Student: An isoleucine sits on a helix of our target, coactosin-like protein, beside a leucine and near an alanine. What does a 71-residue minibinder need to fit there?

Target: MFGGMQMTTSVDTASVRAAYEDVRSDSTDTQWAVFKFDGSRIACADTGSDFDKFKEHFSENERAFGYMRIQTGDEMSKRQKFIFITWIGPSVNILQRAKMSTDKAVMKNIVPNFAIELQLDQISEIDLKYFVEELNKAGGANYGTGIRDN

Starting binder: SDEAAIRELAPQYAYEETKEFYIALTVWYKEENAKAPTRKLDRLMALFERTYRRALRQDRRDRRNGRPPRR

A model of the two together, with the target as the first chain:
Amino acid sequence: MFGGMQMTTSVDTASVRAAYEDVRSDSTDTQWAVFKFDGSRIACADTGSDFDKFKEHFSENERAFGYMRIQTGDEMSKRQKFIFITWIGPSVNILQRAKMSTDKAVMKNIVPNFAIELQLDQISEIDLKYFVEELNKAGGANYGTGIRDN
Amino acid sequence: SDEAAIRELAPQYAYEETKEFYIALTVWYKEENAKAPTRKLDRLMALFERTYRRALRQDRRDRRNGRPPRR
């Protein structure tokens, strides 16, 4: 598991960028992209629209990134928001976990437009309601919530 | 374990690879410490600092012995 690790990460920029543009496009059904490691190289592993298929990509022994389009519940206008996801499975060793702290910056340069980023390590956090809640906090944090020392 | 992974670093990696791991761990440590400072995090960084220093000393000895160019 630890052996054979390469510290230098590369990115298949073409596949990642194409998936990013697809998710952002209003003319396709694509709602999400998943980026995974093939050795030391990060590439687009899948795209799709089914949330359950998205969730299936994240396991306790893997590292991955996600990019997802989410329609918010804004009654005045329906808005498309994008989130960047860094997944670090809880069984991933310390060396690989540490590398994700620097590798995510590389990915953000290729897929730069998103409203929030989330770093996740529990499958239960891969949840559309939770993502919407995090988007709402970023867009209107603390409005009308002074009741509870929040 | 995280300690075991760090202890394996020195016998597997040259100084330059250990340095890259040290940089990554330093960034990771800052992020984790900002969430929740713990003695476990501090012990892990102290362990790695010793591993890094050992690798540096070995590299310096190798250079003094007139061995091939370094990276």

Tutor: Every structure and outcome here is a computed prediction, unchecked by experiment. That isoleucine is target I94. Initially, the binder's first helix touches it, while the second lies along target I94, L95 and A98 and reaches the polar S101 and K104. Each round changes the running best and is compared with it.

Student: What would you expect from Q12F, E17N and A24G? Binder A24 rests against target A98 and K99; Q12 and E17 have no lasting contact.

Tutor: Expect much weaker binding, with no reliable placement. Glycine may loosen the helix and remove packing, though any of the changes could contribute. We keep the start.

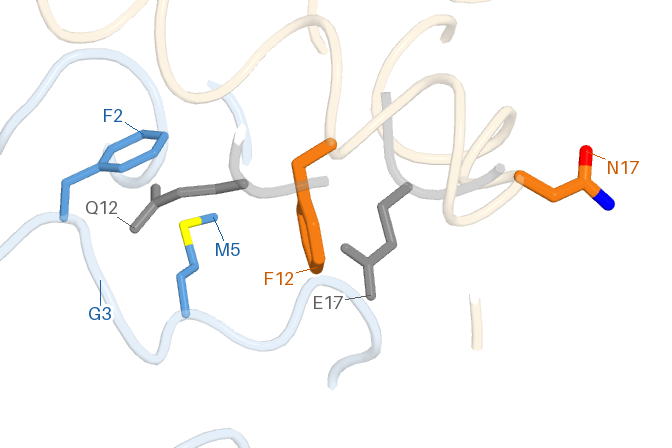
Q12F and E17N laid onto the earlier pose, with old side chains gray, new ones orange, and target F2, G3 and M5 blue. Throughout, dashed lines are the polar contacts of just the one model drawn; some don't hold up in repeat predictions, and the text doesn't count them.

Student: I only have budget for improvements. Do D2S, E8I and Q12R qualify? Of these, only D2 meets the target, touching I94 and forming a salt bridge with R97.

Tutor: They don't; predicted binding falls sharply, and no convincing pose emerges. Losing the charge pair might matter, but its effect isn't isolated.

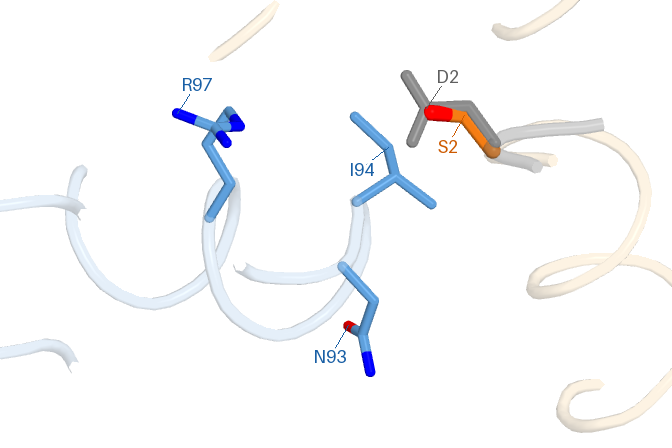
D2S beside target N93, I94 and R97.

Student: Verdict on L25F with E49V? L25, in the second helix, touches target I94 and A98; E49, in the third, has no stable contact.

Tutor: Strongly beneficial in the prediction, so both carry forward. F25 touches the same residues, V49 makes no contact, and binder L44 now reaches target I94. The larger ring plausibly covers this hydrophobic patch better, although V49 could help indirectly.

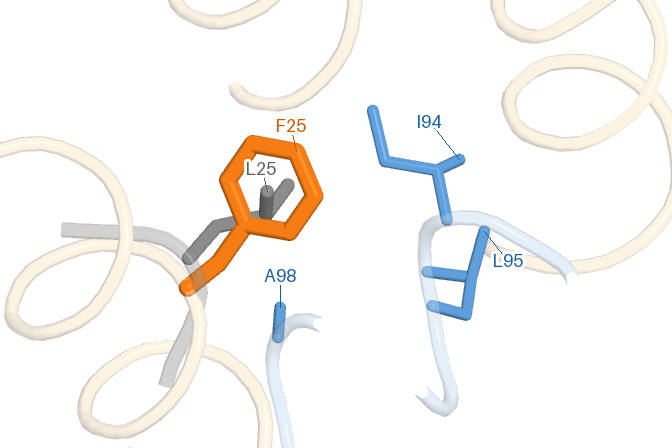
L25F beside target I94, L95 and A98.

Student: What should I expect from Y15F, F21L and N33M? Only F21 contacts the target, at M7 and L95.

Tutor: Expect roughly unchanged binding, so none is kept. L21 holds target L95 but loses M7, while binder W28 gains target R97. An aromatic ring seems dispensable at 21.

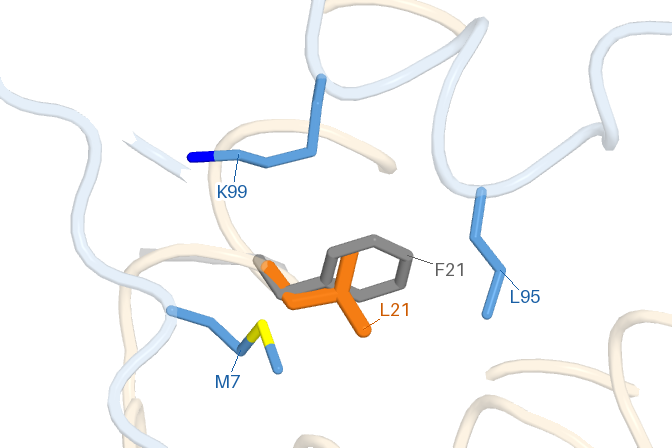
F21L beside target M7, L95 and K99.

Student: Do L9A, F21L and F48M earn a place in my budget? Binder L9 now touches target N93 and L95, F21 touches M7 and L95, and F48 touches L95.

Tutor: They do; modelled binding goes up, making this the running best. L21 keeps both partners, A9 only grazes target L95, and M48 loses contact. Smaller side chains may ease crowding around L95, but no single change can take the credit.

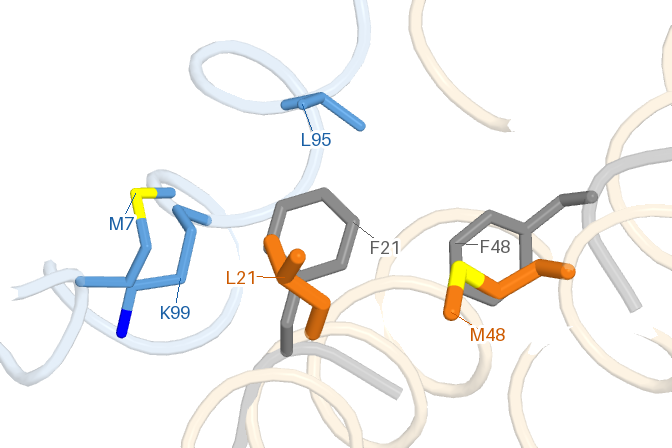
F21L and F48M with target M7, L95 and K99.

Student: Your verdict on F25H? The phenylalanine now covers target I94, L95 and A98.

Tutor: Predicted to be detrimental, so F25 stays. Histidine retains target L95 and A98 but loses I94. Its smaller, more polar ring probably suits this greasy surface less well.

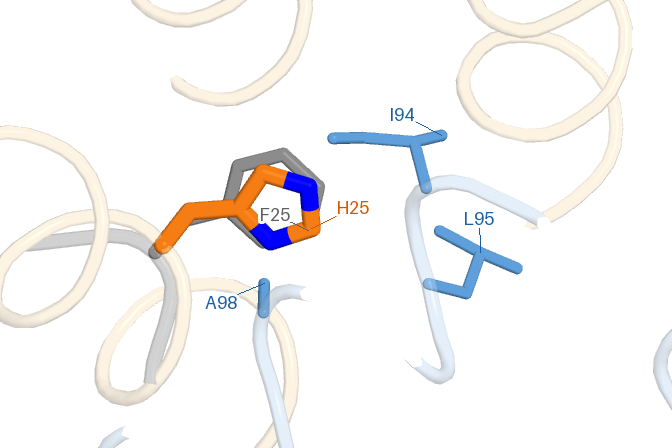
F25H beside target I94, L95 and A98.

Student: What would L21A with F25Y do? L21 lies against target M7 and L95, and F25 against I94, L95 and A98.

Tutor: Expect far weaker binding, without a dependable pose. Alanine may leave a gap, and tyrosine may bury an unpaired hydroxyl; either could be responsible.

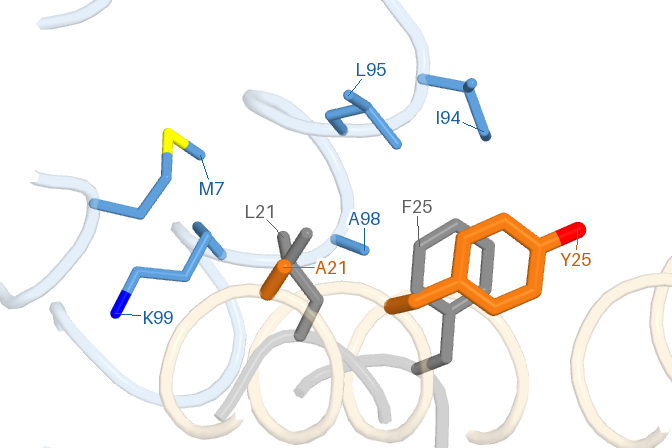
L21A and F25Y laid onto the earlier pose, with target M7, I94, L95, A98 and K99.

Student: Does T18V qualify as an improvement? T18, in the second helix, has no persistent target contact.

Tutor: It qualifies; predicted binding rises, and V18 joins the running best. Valine has no steady contact either, so the contacts don't explain the gain.

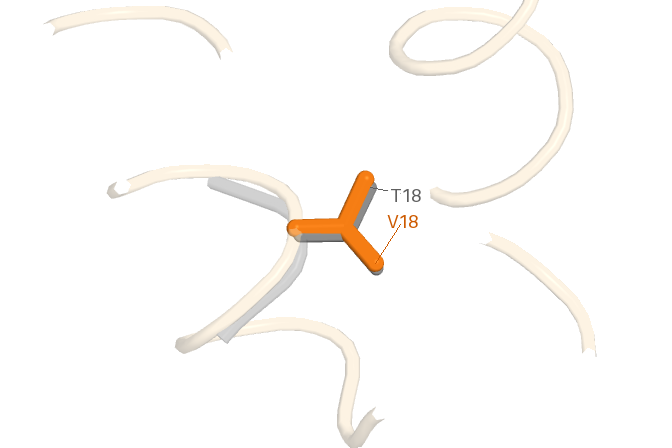
T18V, with no target residue close enough to draw.

Student: Verdict on F25T, replacing the ring over target I94, L95 and A98?

Tutor: Severely detrimental, as modelled. Threonine merely brushes target A98, and binder W28 loses target R97, although binder D2 gains a salt bridge there. A short, polar side chain probably cannot span the patch.

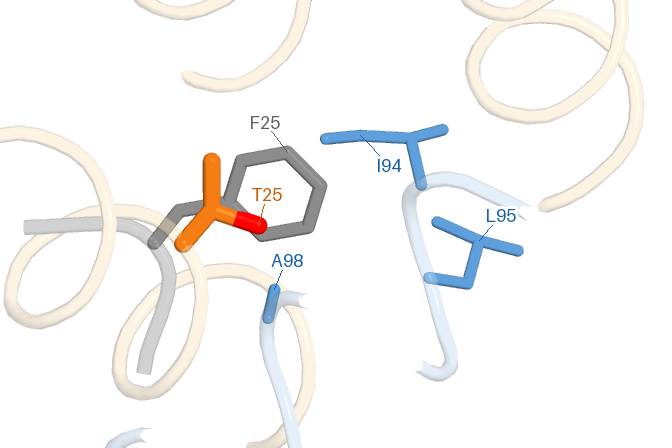
F25T beside target I94, L95 and A98.

Student: What do you expect of E31P? E31 hydrogen-bonds to target S101 and forms a salt bridge with K104.

Tutor: Expect much weaker binding. Proline loses both interactions and, lacking a backbone amide hydrogen, may distort the helix. New backbone hydrogen bonds from binder A24 and W28 to target S101, and packing of binder L44 against target I94, apparently don't compensate.

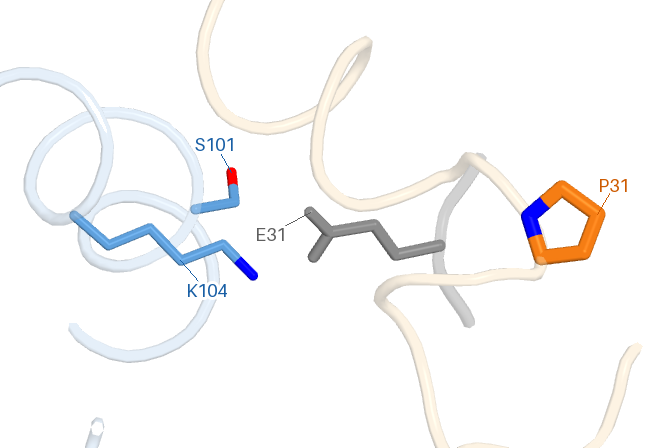
E31P beside target S101 and K104.

Student: Are I6R, L21S and E31K worth my budget? I6 touches target I94; L21 touches M7, L95 and K99; E31 pairs with S101 and K104.

Tutor: No; computed binding drops steeply, leaving no trustworthy placement. Hydrophobic side chains turn polar, and lysine could repel target K104, but these effects can't be separated.

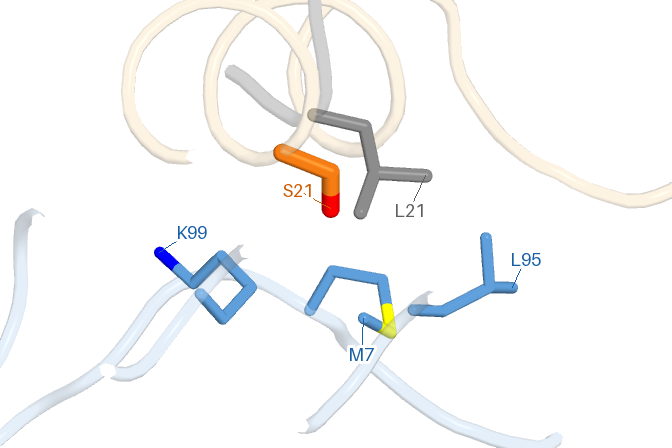
L21S laid onto the earlier pose, with target M7, L95 and K99.

Student: How do you judge W28R? The tryptophan lies across target I94, R97 and A98.

Tutor: Highly detrimental in the prediction, with no settled pose. Arginine likely sacrifices broad hydrophobic packing while bringing positive charge near target R97.

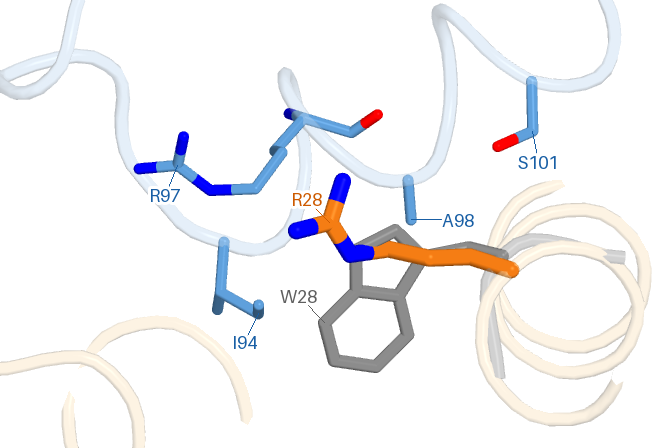
W28R beside target I94, R97, A98 and S101.

Student: What happens with I6R and L21I? I6 rests on target I94, and L21 on M7, L95 and K99.

Tutor: Expect far weaker binding. The binder shifts, R6 has no steady contact, and I21 keeps only target M7. Binder D2 and A24 also lose target I94 and A98, respectively. Either the new charge or isoleucine's branching near the backbone could spoil the fit.

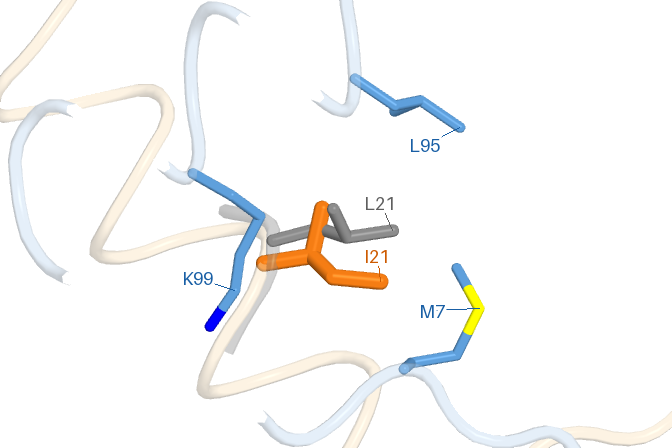
L21I beside target M7, L95 and K99.

Student: Would E17R, E20D and V27I make my budget? E17 now touches target Q6 and M7, hydrogen-bonding to M7's backbone. E20 touches and hydrogen-bonds to target T8, and V27 meets S101 and T102.

Tutor: They wouldn't; predicted binding goes far down. R17 keeps only packing against target M7, D20 loses T8, and I27 retains its partners. Binder A24 also loses target A98, and F25 loses L95. The glutamates' reach and hydrogen bonds may suit the target's loop, though I27 could share the blame.

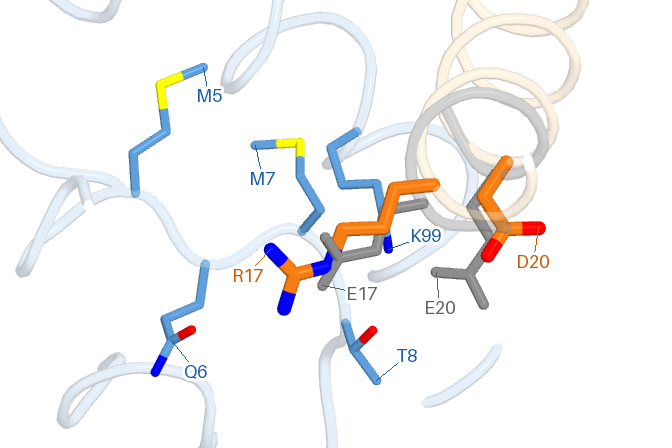
E17R and E20D with target M5, Q6, M7, T8 and K99.

Student: Verdict on Y13I? This tyrosine, in a binder loop, touches target M5 and M7.

Tutor: Neutral, by prediction, so Y13 stays. I13 keeps only target M5, which binder A9 now also touches. Binder E17 takes over E20's hydrogen bond to target T8, and E20 meets M7. The rearrangement may offset the lost ring.

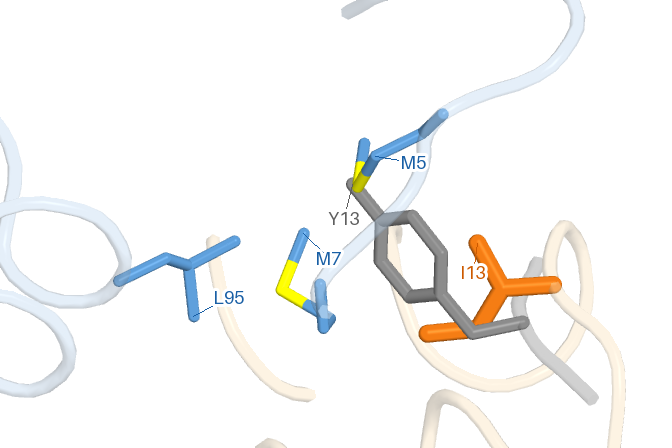
Y13I beside target M5, M7 and L95.

Student: What would you expect from F25W with P69R? F25 covers target I94, L95 and A98; P69, in a loop, has no lasting contact.

Tutor: Expect much weaker binding. W25 keeps those partners and R69 gains none. Binder A24 trades target A98 for T102, while E17 gains a hydrogen bond to target T8. The bulkier ring may nudge the helix, but an effect of P69R can't be excluded.

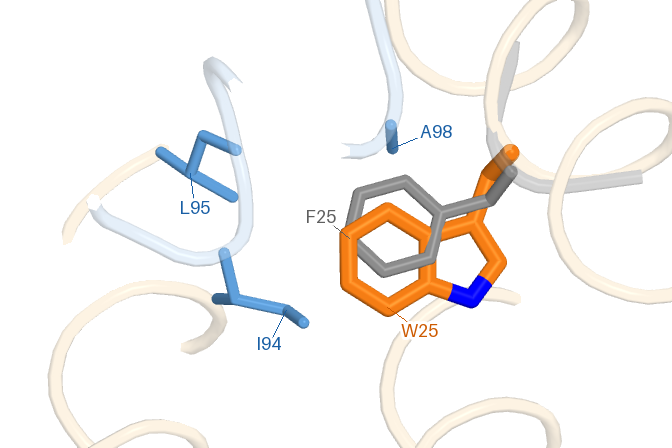
F25W beside target I94, L95 and A98.

Student: Does E17Q qualify for the budget? E17 touches target Q6 and M7 and hydrogen-bonds to M7's backbone.

Tutor: It doesn't; predicted binding is about flat. Glutamine preserves both interactions with target M7 and hydrogen-bonds to Q6, suggesting that the negative charge is dispensable here.

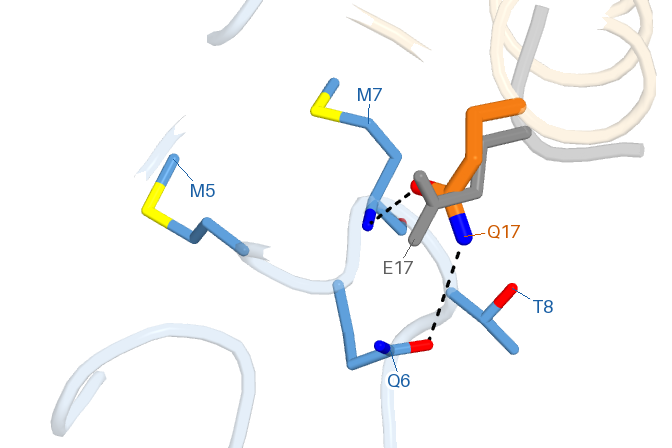
E17Q beside target M5, Q6, M7 and T8.

Student: Which design comes out best overall?

Tutor: The one carrying L9A, T18V, F21L, L25F, F48M and E49V. It is predicted to bind far better than the start, with a confidently modelled interface.

Final binder: SDEAAIREAAPQYAYEEVKELYIAFTVWYKEENAKAPTRKLDRLMALMVRTYRRALRQDRRDRRNGRPPRR

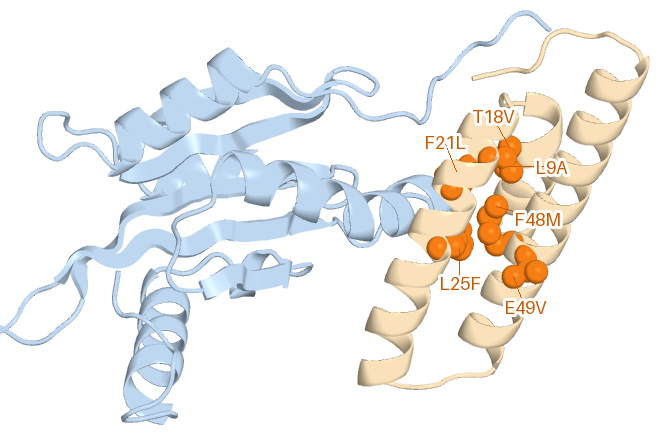
The final complex, with target pale blue, binder pale orange, and side chains that differ from the start as orange spheres.

Student: So what does this target want from a binder?

Tutor: The predictions favor a hydrophobic helix face over target I94, L95 and A98, with phenylalanine at binder position 25 and tryptophan at 28. Leucine at 21 bridges target M7, L95 and K99, while binder I6, A24 and V27 complete the packing, though the evidence for these comes from combined changes.

At the edges, they favor glutamate at 31 for target S101 and K104, and glutamate or glutamine at 17 for the backbone of target M7. Binder E20 may help at target T8, and position 13 accepts tyrosine or isoleucine.

They argue against smaller polar residues at 25, arginine at 28 and proline at 31. Less certainly, they also discourage rings larger than phenylalanine's at 25, arginine at 6, and alanine, serine or isoleucine at 21.